The target is a bacterial ACT domain-containing protein.

Target sequence: MFVKQLSVFLENKTGRLNDVLSIISGNGINILSISIADTSEFGVLRMLCEDPAKAHELLKEHGITSKVNDVIVVSIPQAVGSLEKVVRSLEQNDINIQYVYGLSLDDEGASIAMKTDDLEKTLEVLKNENVKLYSQDDM

Starting binder sequence: GAEAARLRRVRELSYEILSAFLDYLDNGKTKPDDEAERKEVLAKIDDLIAILKDEGEIKVYRAVKAAIQ

Predicted complex (target, then binder):
Amino acid sequence: MFVKQLSVFLENKTGRLNDVLSIISGNGINILSISIADTSEFGVLRMLCEDPAKAHELLKEHGITSKVNDVIVVSIPQAVGSLEKVVRSLEQNDINIQYVYGLSLDDEGASIAMKTDDLEKTLEVLKNENVKLYSQDDM
Amino acid sequence: GAEAARLRRVRELSYEILSAFLDYLDNGKTKPDDEAERKEVLAKIDDLIAILKDEGEIKVYRAVKAAIQ
Repeated sequence: MFVKQLSVFLENKTGRLNDVLSIISGNGINILSISIADTSEFGVLRMLCEDPAKAHELLKEHGITSKVNDVIVVSIPQAVGSLEKVVRSLEQNDINIQYVYGLSLDDEGASIAMKTDDLEKTLEVLKNENVKLYSQDDM
Repeated sequence: GAEAARLRRVRELSYEILSAFLDYLDNGKTKPDDEAERKEVLAKIDDLIAILKDEGEIKVYRAVKAAIQ
């Protein structure tokens, strides 16, 4: 189905990333992937982790603002053109890909996290493609 | 008490500001391009600055405000 992503406000980029990583790792939560969307002054950390609800509460307890949202995690075959085919299928269905980032899972494919403007429709389109879809339980 | 109410308001404003930022950052923008949305976020930042006590945090939010005006 969907995987939960944690979006963390990095209003003070210099020190806040270290704080977040220390809190999450220090409480035994595995971080599977991170990506930073930033400007010159602030940023948002996108994070996939083992227990996003626990991570969210830990950050809240430390006064760090975060939000949980859904993304799609998919493994794409290593064959040439596989990603292009997926992107074309989404485009043909009028789905806008807002962002993607990579992650390592214990499988043979190339795994990415994806946010689109219509996650339910994206999921239905991808079910008809030769890709593997992951749920939060798989994380 | 008054301190607990202040901290609750800080958390609420910070969450609202983050939510507004995700709305446009997810679309590859660095600021809201809709004037009404931008004014609303700027007002929330002003409200937050008005109740923050730490000068370092205030400086950060002033820089954030300047970046999206």

All structures and binding effects described here are computed rather than measured, and they may be mistaken.

## Candidate 1: N27T, A63L, I68T

Computationally, the binder carrying N27T, A63L and I68T binds less favorably than the starting design, which remains the current lead. Originally, N27 in binder helix 1 hydrogen-bonds to target Q98, while in helix 3, A63 grazes target E41 and I68 has no steady partner. The variant cannot be placed reliably on the target, so its contacts are unknown and no single mutation can be blamed.

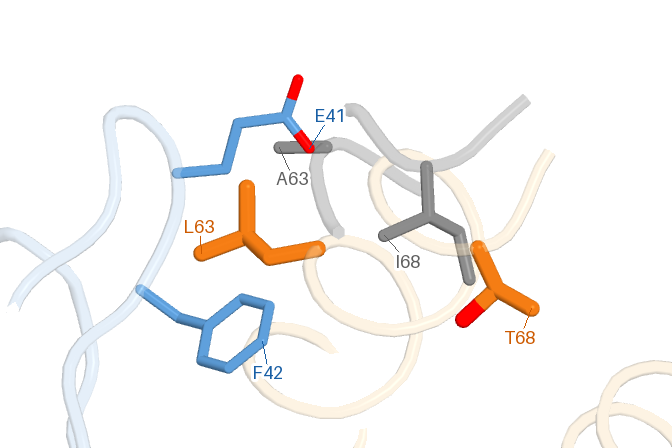
A63L and I68T are shown with target E41 and F42, with old side chains in gray, new ones in orange and target residues in blue. Here and below, any dashes link polar atoms that lie close in one sampled model; the text counts only contacts that most of the models share.

## Candidate 2: L18Y, S19T

For L18Y with S19T, the prediction is that binding is down. In helix 1 of the current lead, L18 rests against target F9, T65 and S66, and S19 only brushes target K67. No dependable binding geometry emerges for the variant. Tyrosine may be too bulky for the leucine's site, although its effect is not separated from that of S19T.

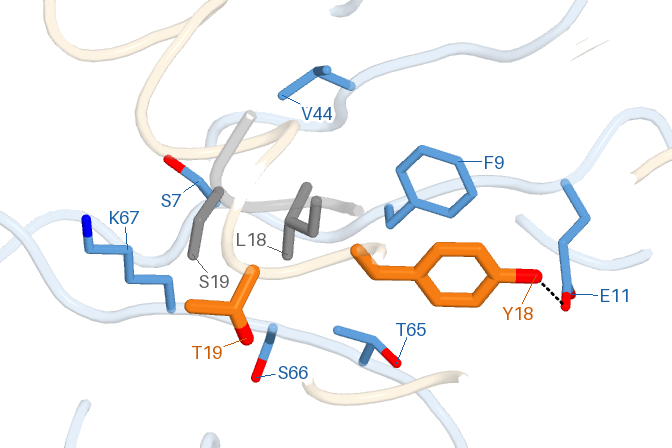
L18Y and S19T are shown with target F9, E11, T65, S66 and K67.

## Candidate 3: S19D, Y61L

Under S19D and Y61L, the interface is predicted to become weaker. Binder S19 lies at the edge of target K67, and Y61 in helix 3 leans on target F9. An aspartate could in principle pair with the lysine, whereas leucine gives up an aromatic contact, but the variant's position is too uncertain to confirm either effect.

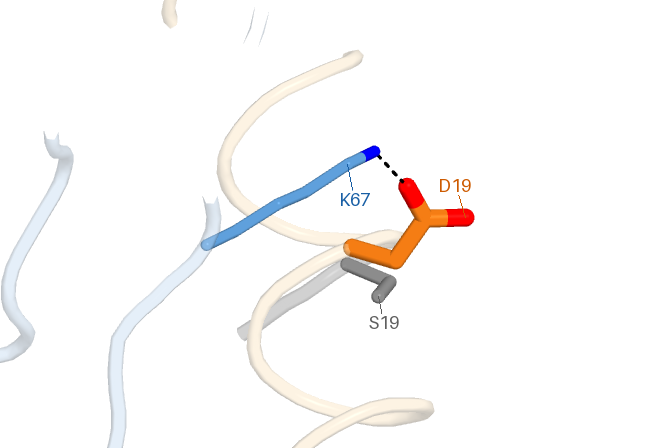
S19D is shown with target K67.

## Candidate 4: L22Q, D26A

Once L22Q and D26A are introduced, binding is expected to decrease relative to the current lead. In helix 1, L22 sits against target S7, V44 and K67, while D26 forms a salt bridge with target R46 and contacts target Y99. The variant finds no well-defined placement, plausibly because it surrenders a hydrophobic contact and a charge pair together.

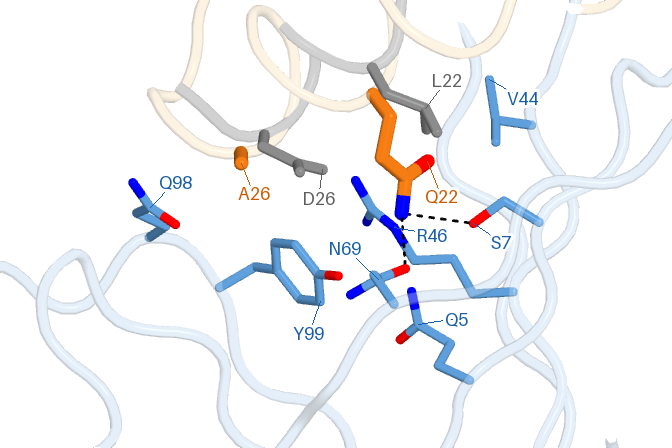
L22Q and D26A are shown with target S7, V44, R46 and Y99.

## Candidate 5: F21L, D26E, V64E

The binder carrying F21L, D26E and V64E is computed to bind less favorably than the current lead. Before mutation, binder F21 meets the rings of target F9 and F42, binder V64 also meets F42, and binder D26 pairs with target R46. The new contacts cannot be determined. D26E preserves the charge, whereas the other mutations remove a ring and put an acid beside an aromatic surface, which may be costly.

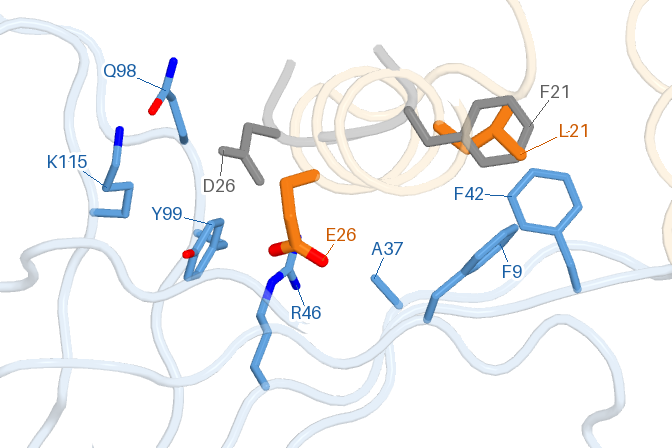
D26E and F21L are shown with target F9, F42, R46 and Y99, with the variant laid onto the earlier design's pose.

## Candidate 6: L22H

For L22H alone, predicted binding is down. The leucine's contacts with target S7, V44 and K67 give way to an arrangement that cannot be modelled with confidence. Here the loss belongs to one position, and it suggests that a rigid, polar ring is a poor substitute for an aliphatic side chain beside target V44.

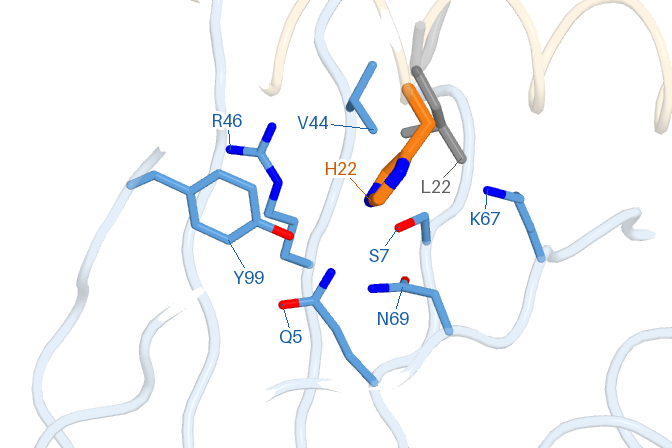
L22H is shown with target S7, V44, R46 and K67.

## Candidate 7: L22E, Y24L, D26M

Under L22E, Y24L and D26M, the modelled interface becomes weaker. Binder Y24 has no steady target contact, but L22E puts a charge in place of the leucine beside target V44, and D26M removes the acid paired with target R46. The variant has no trustworthy placement. The result is consistent with a need for leucine at binder position 22, without isolating it.

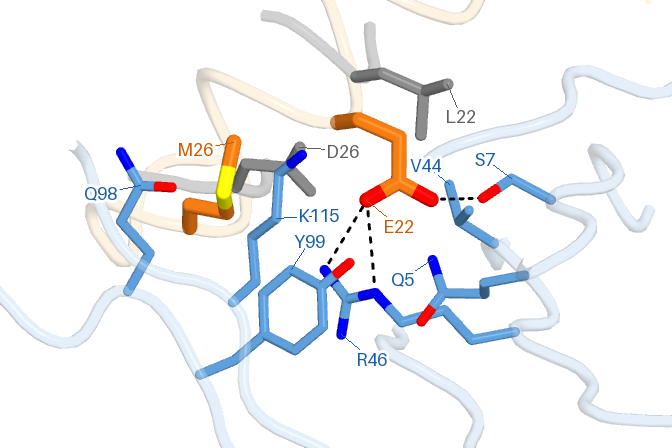
L22E and D26M are shown with target S7, V44, R46 and Y99.

## Candidate 8: D26E

With D26E alone, binding is expected to increase greatly, and this candidate becomes the current lead. Like the aspartate, binder E26 pairs with target R46 and lies against target Y99. It also hydrogen-bonds to target S7 and Y99, reaches target N69 and makes a backbone hydrogen bond with target K115. The binder shifts, bringing its L22 against target T65 and S66 while its S14, Y15 and L18 give up some packing.

The extra methylene probably lets the carboxylate reach polar partners that aspartate cannot. In hindsight, the loss in candidate 5 points to F21L, V64E or both.

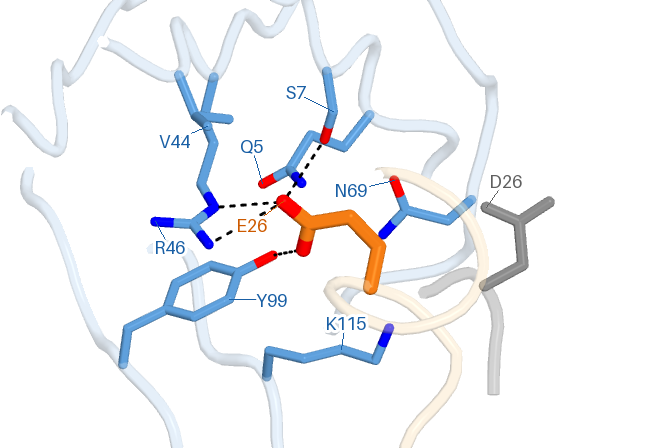
D26E is shown with target S7, R46, N69, Y99 and K115, with the old binder laid onto the new pose.

## Candidate 9: S14R, E57L

Computationally, the binder carrying S14R and E57L binds more favorably than the current lead, and both mutations are carried forward. Neither old residue has a steady target contact in that lead. Now R14 in helix 1 forms a salt bridge with target E11, and L57 in helix 3 lies against the same glutamate. Engaging E11 from both helices appears to outweigh the approach of R14 to the like-charged target R16 and the loss of packing between binder L25 and target V44. Neither mutation can be credited alone.

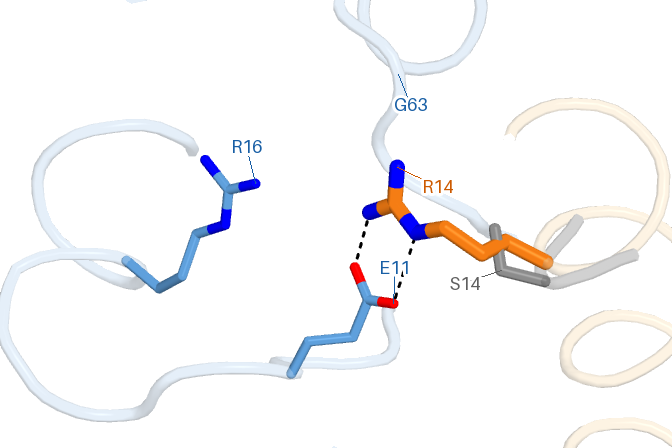
S14R is shown with target E11, R16 and G63.

## Candidate 10: L22D

The prediction for L22D is that binding is sharply down. In the current lead, L22 nestles among target S7, V8, F9, V44, T65, S66 and K67. The aspartate instead hydrogen-bonds to target S7 and N69 and pairs with target R46, while the binder shifts and its E26 loses the hydrogen bond to S7. New polar bonds apparently cannot repay the loss of broad packing, perhaps because burying a charge requires stripping away its water.

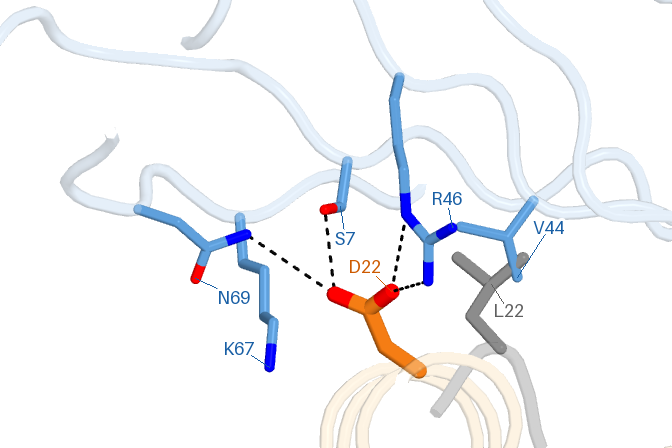
L22D is shown with target S7, V44, R46, K67 and N69, with the old binder laid onto the new pose.

## Candidate 11: K59R, V60S, Y61S

Under K59R, V60S and Y61S, the interface is predicted to become much weaker. In helix 3 of the current lead, K59 skims target E41, V60 contacts target F9 and E11, and Y61 both touches and hydrogen-bonds to E11. The variant cannot be positioned with any certainty. The serines are probably too small to cover the surface that valine and tyrosine occupy.

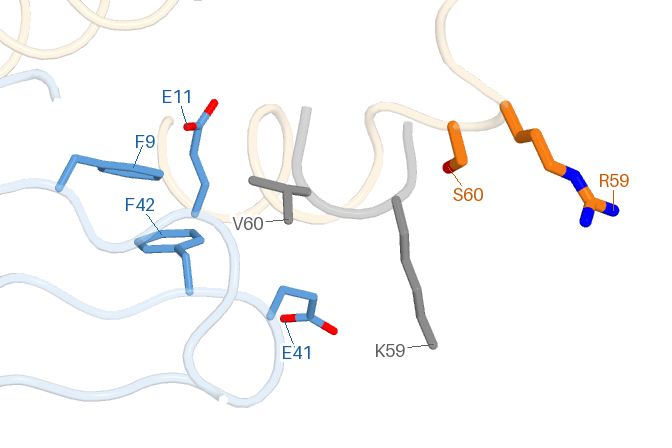
V60S and K59R are shown with target F9, E11, E41 and F42, with the variant laid onto the earlier design's pose.

## Candidate 12: Y15E, E26D

Once Y15E and E26D are made, binding is expected to decrease relative to the current lead. Binder position 15 trades packing against target K60 and T65 for a hydrogen bond to T65. The shortened D26 retains contact with target N69 but loses target Q5, S7, R46 and Y99. A new salt bridge from binder D23 to target K67 and renewed contact between binder L25 and target V44 do not compensate. This agrees with the advantage of glutamate over aspartate in candidate 8, although Y15E may contribute.

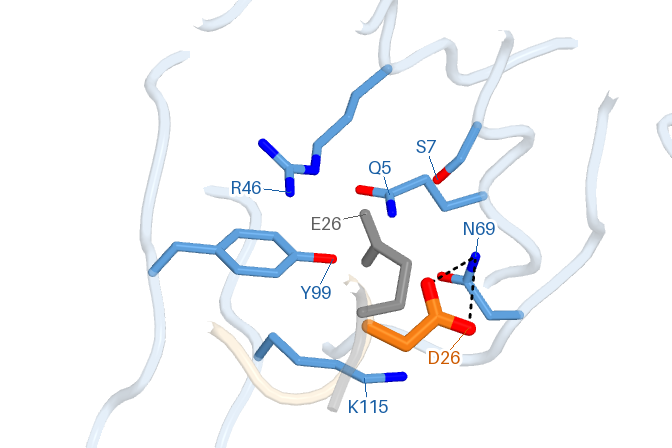
E26D is shown with target Q5, S7, R46, N69 and Y99.

## Candidate 13: R14E, F21M, L22E

The binder carrying R14E, F21M and L22E is computed to bind far less favorably than the current lead. R14E reverses the charge facing target E11, F21M removes the ring beside target F9 and F42, and L22E puts an acid into the leucine's closely packed site. No reliable complex emerges, and any of these mutations could plausibly be responsible.

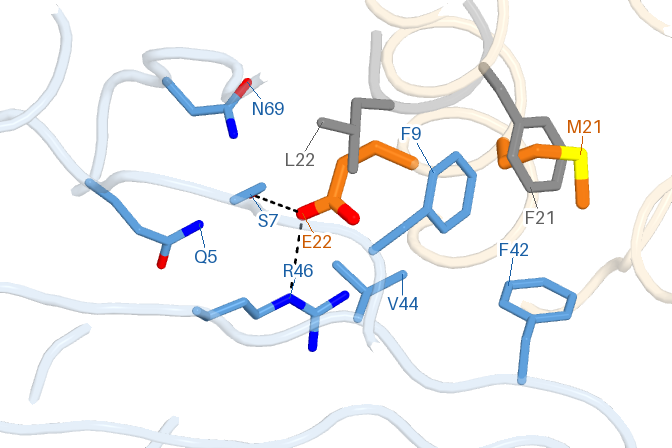
L22E and F21M are shown with target S7, F9, F42 and V44.

## Candidate 14: Y61R

For Y61R, predicted binding is steeply down. Binder Y61 lies against target E11 and hydrogen-bonds to it, whereas the arginine holds no steady contact despite its complementary charge. Elsewhere, binder K59 and R62 engage target E41, but binder E26 loses packing against target N69 and Y99. The tyrosine's shape may help seat helix 3 in a way that charge alone cannot.

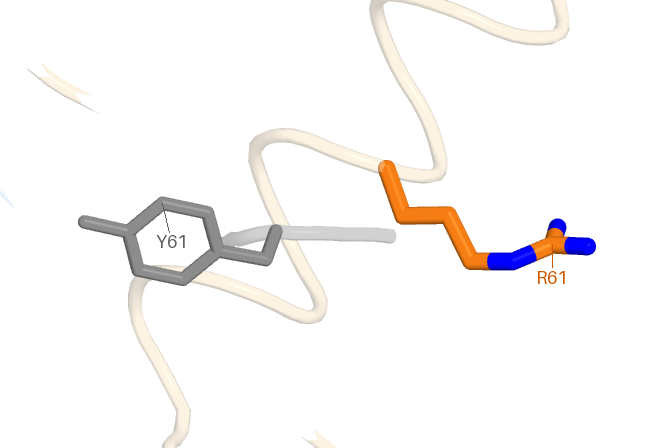
Y61R is shown with the old binder laid onto the new pose and no target residue near enough to be drawn.

## Candidate 15: L18Q, L25F, E26L

Under L18Q, L25F and E26L, the modelled interface becomes stronger, and this candidate becomes the current lead. Binder Q18 keeps the leucine's contacts with target F9, E11 and T65 and adds hydrogen bonds to E11 and T65. Where L25 scarcely reaches target V44, F25 spreads across target A37, V44 and R46. Binder L26 abandons the glutamate's salt bridge and side-chain hydrogen bonds, resting instead against target K67 and N69 with a backbone hydrogen bond to target Y99.

Binder S19 and D23 also gain polar bonds to target K67, and binder F21 reaches target V44, although binder Y15 and V60 lose some packing. The acid at position 26 is therefore dispensable in this combination, possibly because F25 now covers R46, but the individual contributions are unresolved.

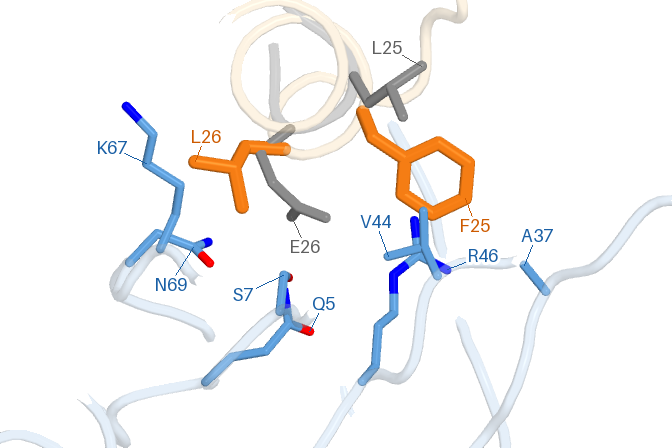
E26L and L25F are shown with target A37, V44, R46, K67 and N69.

## Candidate 16: Y15L, D23E, G28R

With Y15L, D23E and G28R, binding is expected to fall far below that of the current lead. Binder Y15 rests on target T65, which L15 only grazes, and E23 fails to keep the salt bridge from D23 to target K67. In the binder's loop, R28 remains as marginal to target Q98 as the glycine. The unchanged binder F25 also loses its packing against target A37, V44 and R46, suggesting that these peripheral mutations disturb the seating of helix 1.

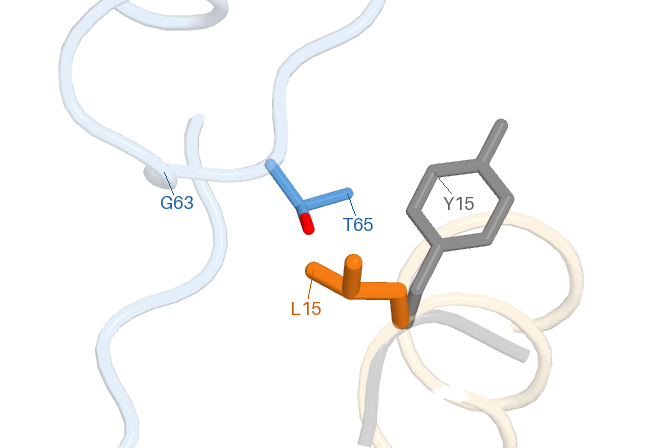
Y15L is shown with target G63 and T65.

## Candidate 17: R14W, S19K, F25M

Computationally, the binder carrying R14W, S19K and F25M binds much less favorably than the current lead. The mutations remove the charge paired with target E11, replace a hydrogen-bond partner of target K67 with a like charge, and take away the ring covering target A37, V44 and R46. Each is a plausible liability, but the variant's placement is too doubtful to distinguish among them.

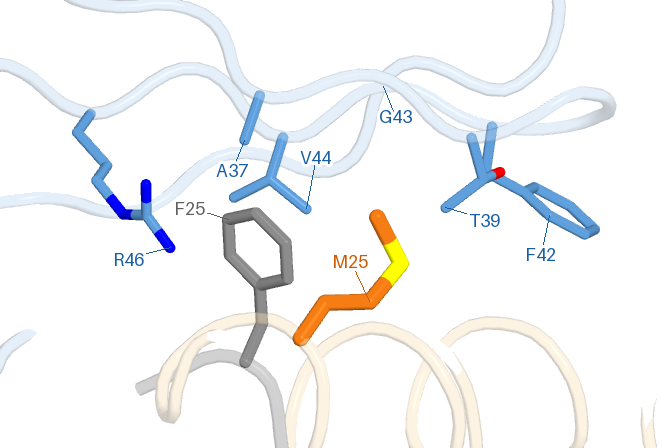
F25M is shown with target A37, F42, V44 and R46.

## Candidate 18: R14S, F25L, L26E

The prediction for R14S, F25L and L26E is that binding is far down. Binder S14 cannot sustain the salt bridge to target E11, and L25 keeps target V44 but loses A37 and R46. Binder E26 regains its salt bridge with target R46 and hydrogen bond to target Y99, while binder S19 loses its bond to target K67. Since glutamate serves well in earlier leads, the smaller side chains at positions 14 and 25 are the likelier causes, though neither is isolated.

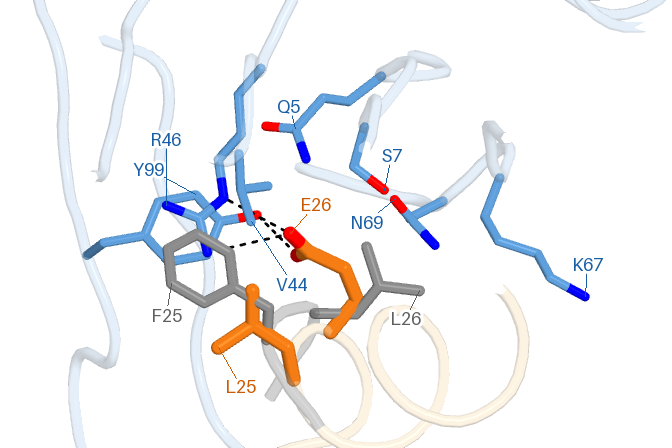
L26E and F25L are shown with target S7, V44, R46, N69 and Y99.

## Candidate 19: K59R

Under K59R, the interface is predicted to become neither stronger nor weaker, and the current lead is kept. The lysine in helix 3 hardly meets target E41, whereas the arginine lies against it and forms a salt bridge. The contacts do not explain why this brings no gain. The result does suggest that the serines account for the loss in candidate 11, although that candidate derives from an earlier lead.

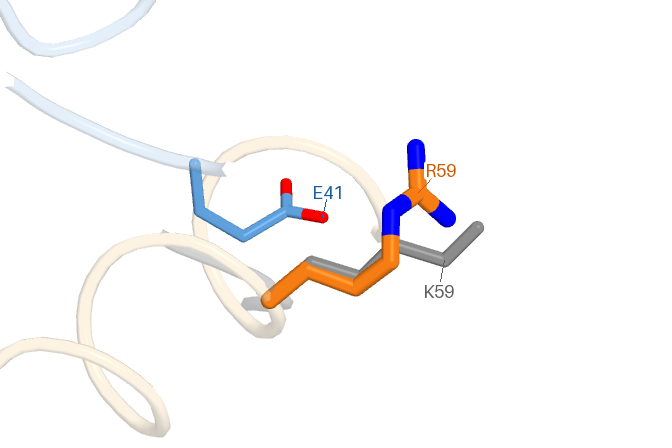
K59R is shown with target E41.

## What the target favors

The best design is candidate 15, which has a confidently modelled interface and is predicted to bind far better than the starting design. Its net mutations are S14R, L18Q, L25F, D26L and E57L.

Final binder sequence: GAEAARLRRVRELRYEIQSAFLDYFLNGKTKPDDEAERKEVLAKIDDLIAILKDEGLIKVYRAVKAAIQ

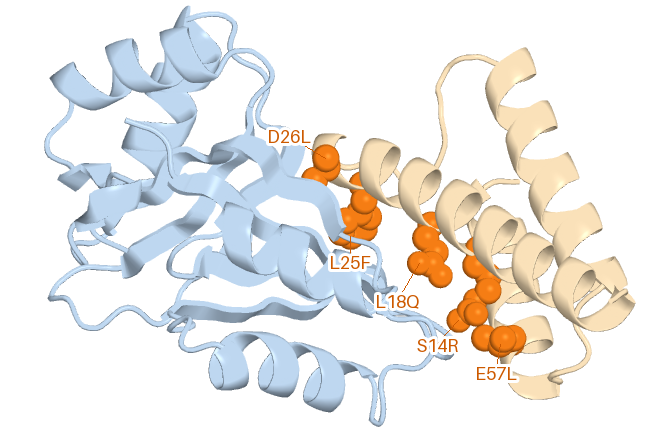
The final complex is shown with the target in pale blue, the binder in pale orange and the side chains that differ from the start as orange spheres.

The predictions favor a hydrophobic face on binder helix 1 laid across the target's strands. Its clearest requirement is leucine at position 22, against target S7, F9, V44 and T65 to K67. Beside it, phenylalanine appears to suit position 21, against target F9, F42 and V44, and position 25, over target A37, V44 and R46. At position 26, glutamate is strongly preferred to aspartate, and leucine serves when accompanied by Q18 and F25.

Around this core, the favored binder surrounds target E11 with R14, Q18, L57, V60 and Y61, of which only the tyrosine is tested alone. It also offers S19 and D23 as polar partners to target K67, rests Y15 on target T65, and sets the small hydrophobic A63 and V64 against target F42.

The predictions disfavor polar or charged residues at binder position 22 and arginine at position 61. On the weaker evidence of combined mutations, they also disfavor losing the positive charge at position 14 or the aromatic rings at positions 15, 21 and 25. An added salt bridge does not by itself improve predicted binding, and should not come at the expense of the packing around binder L22.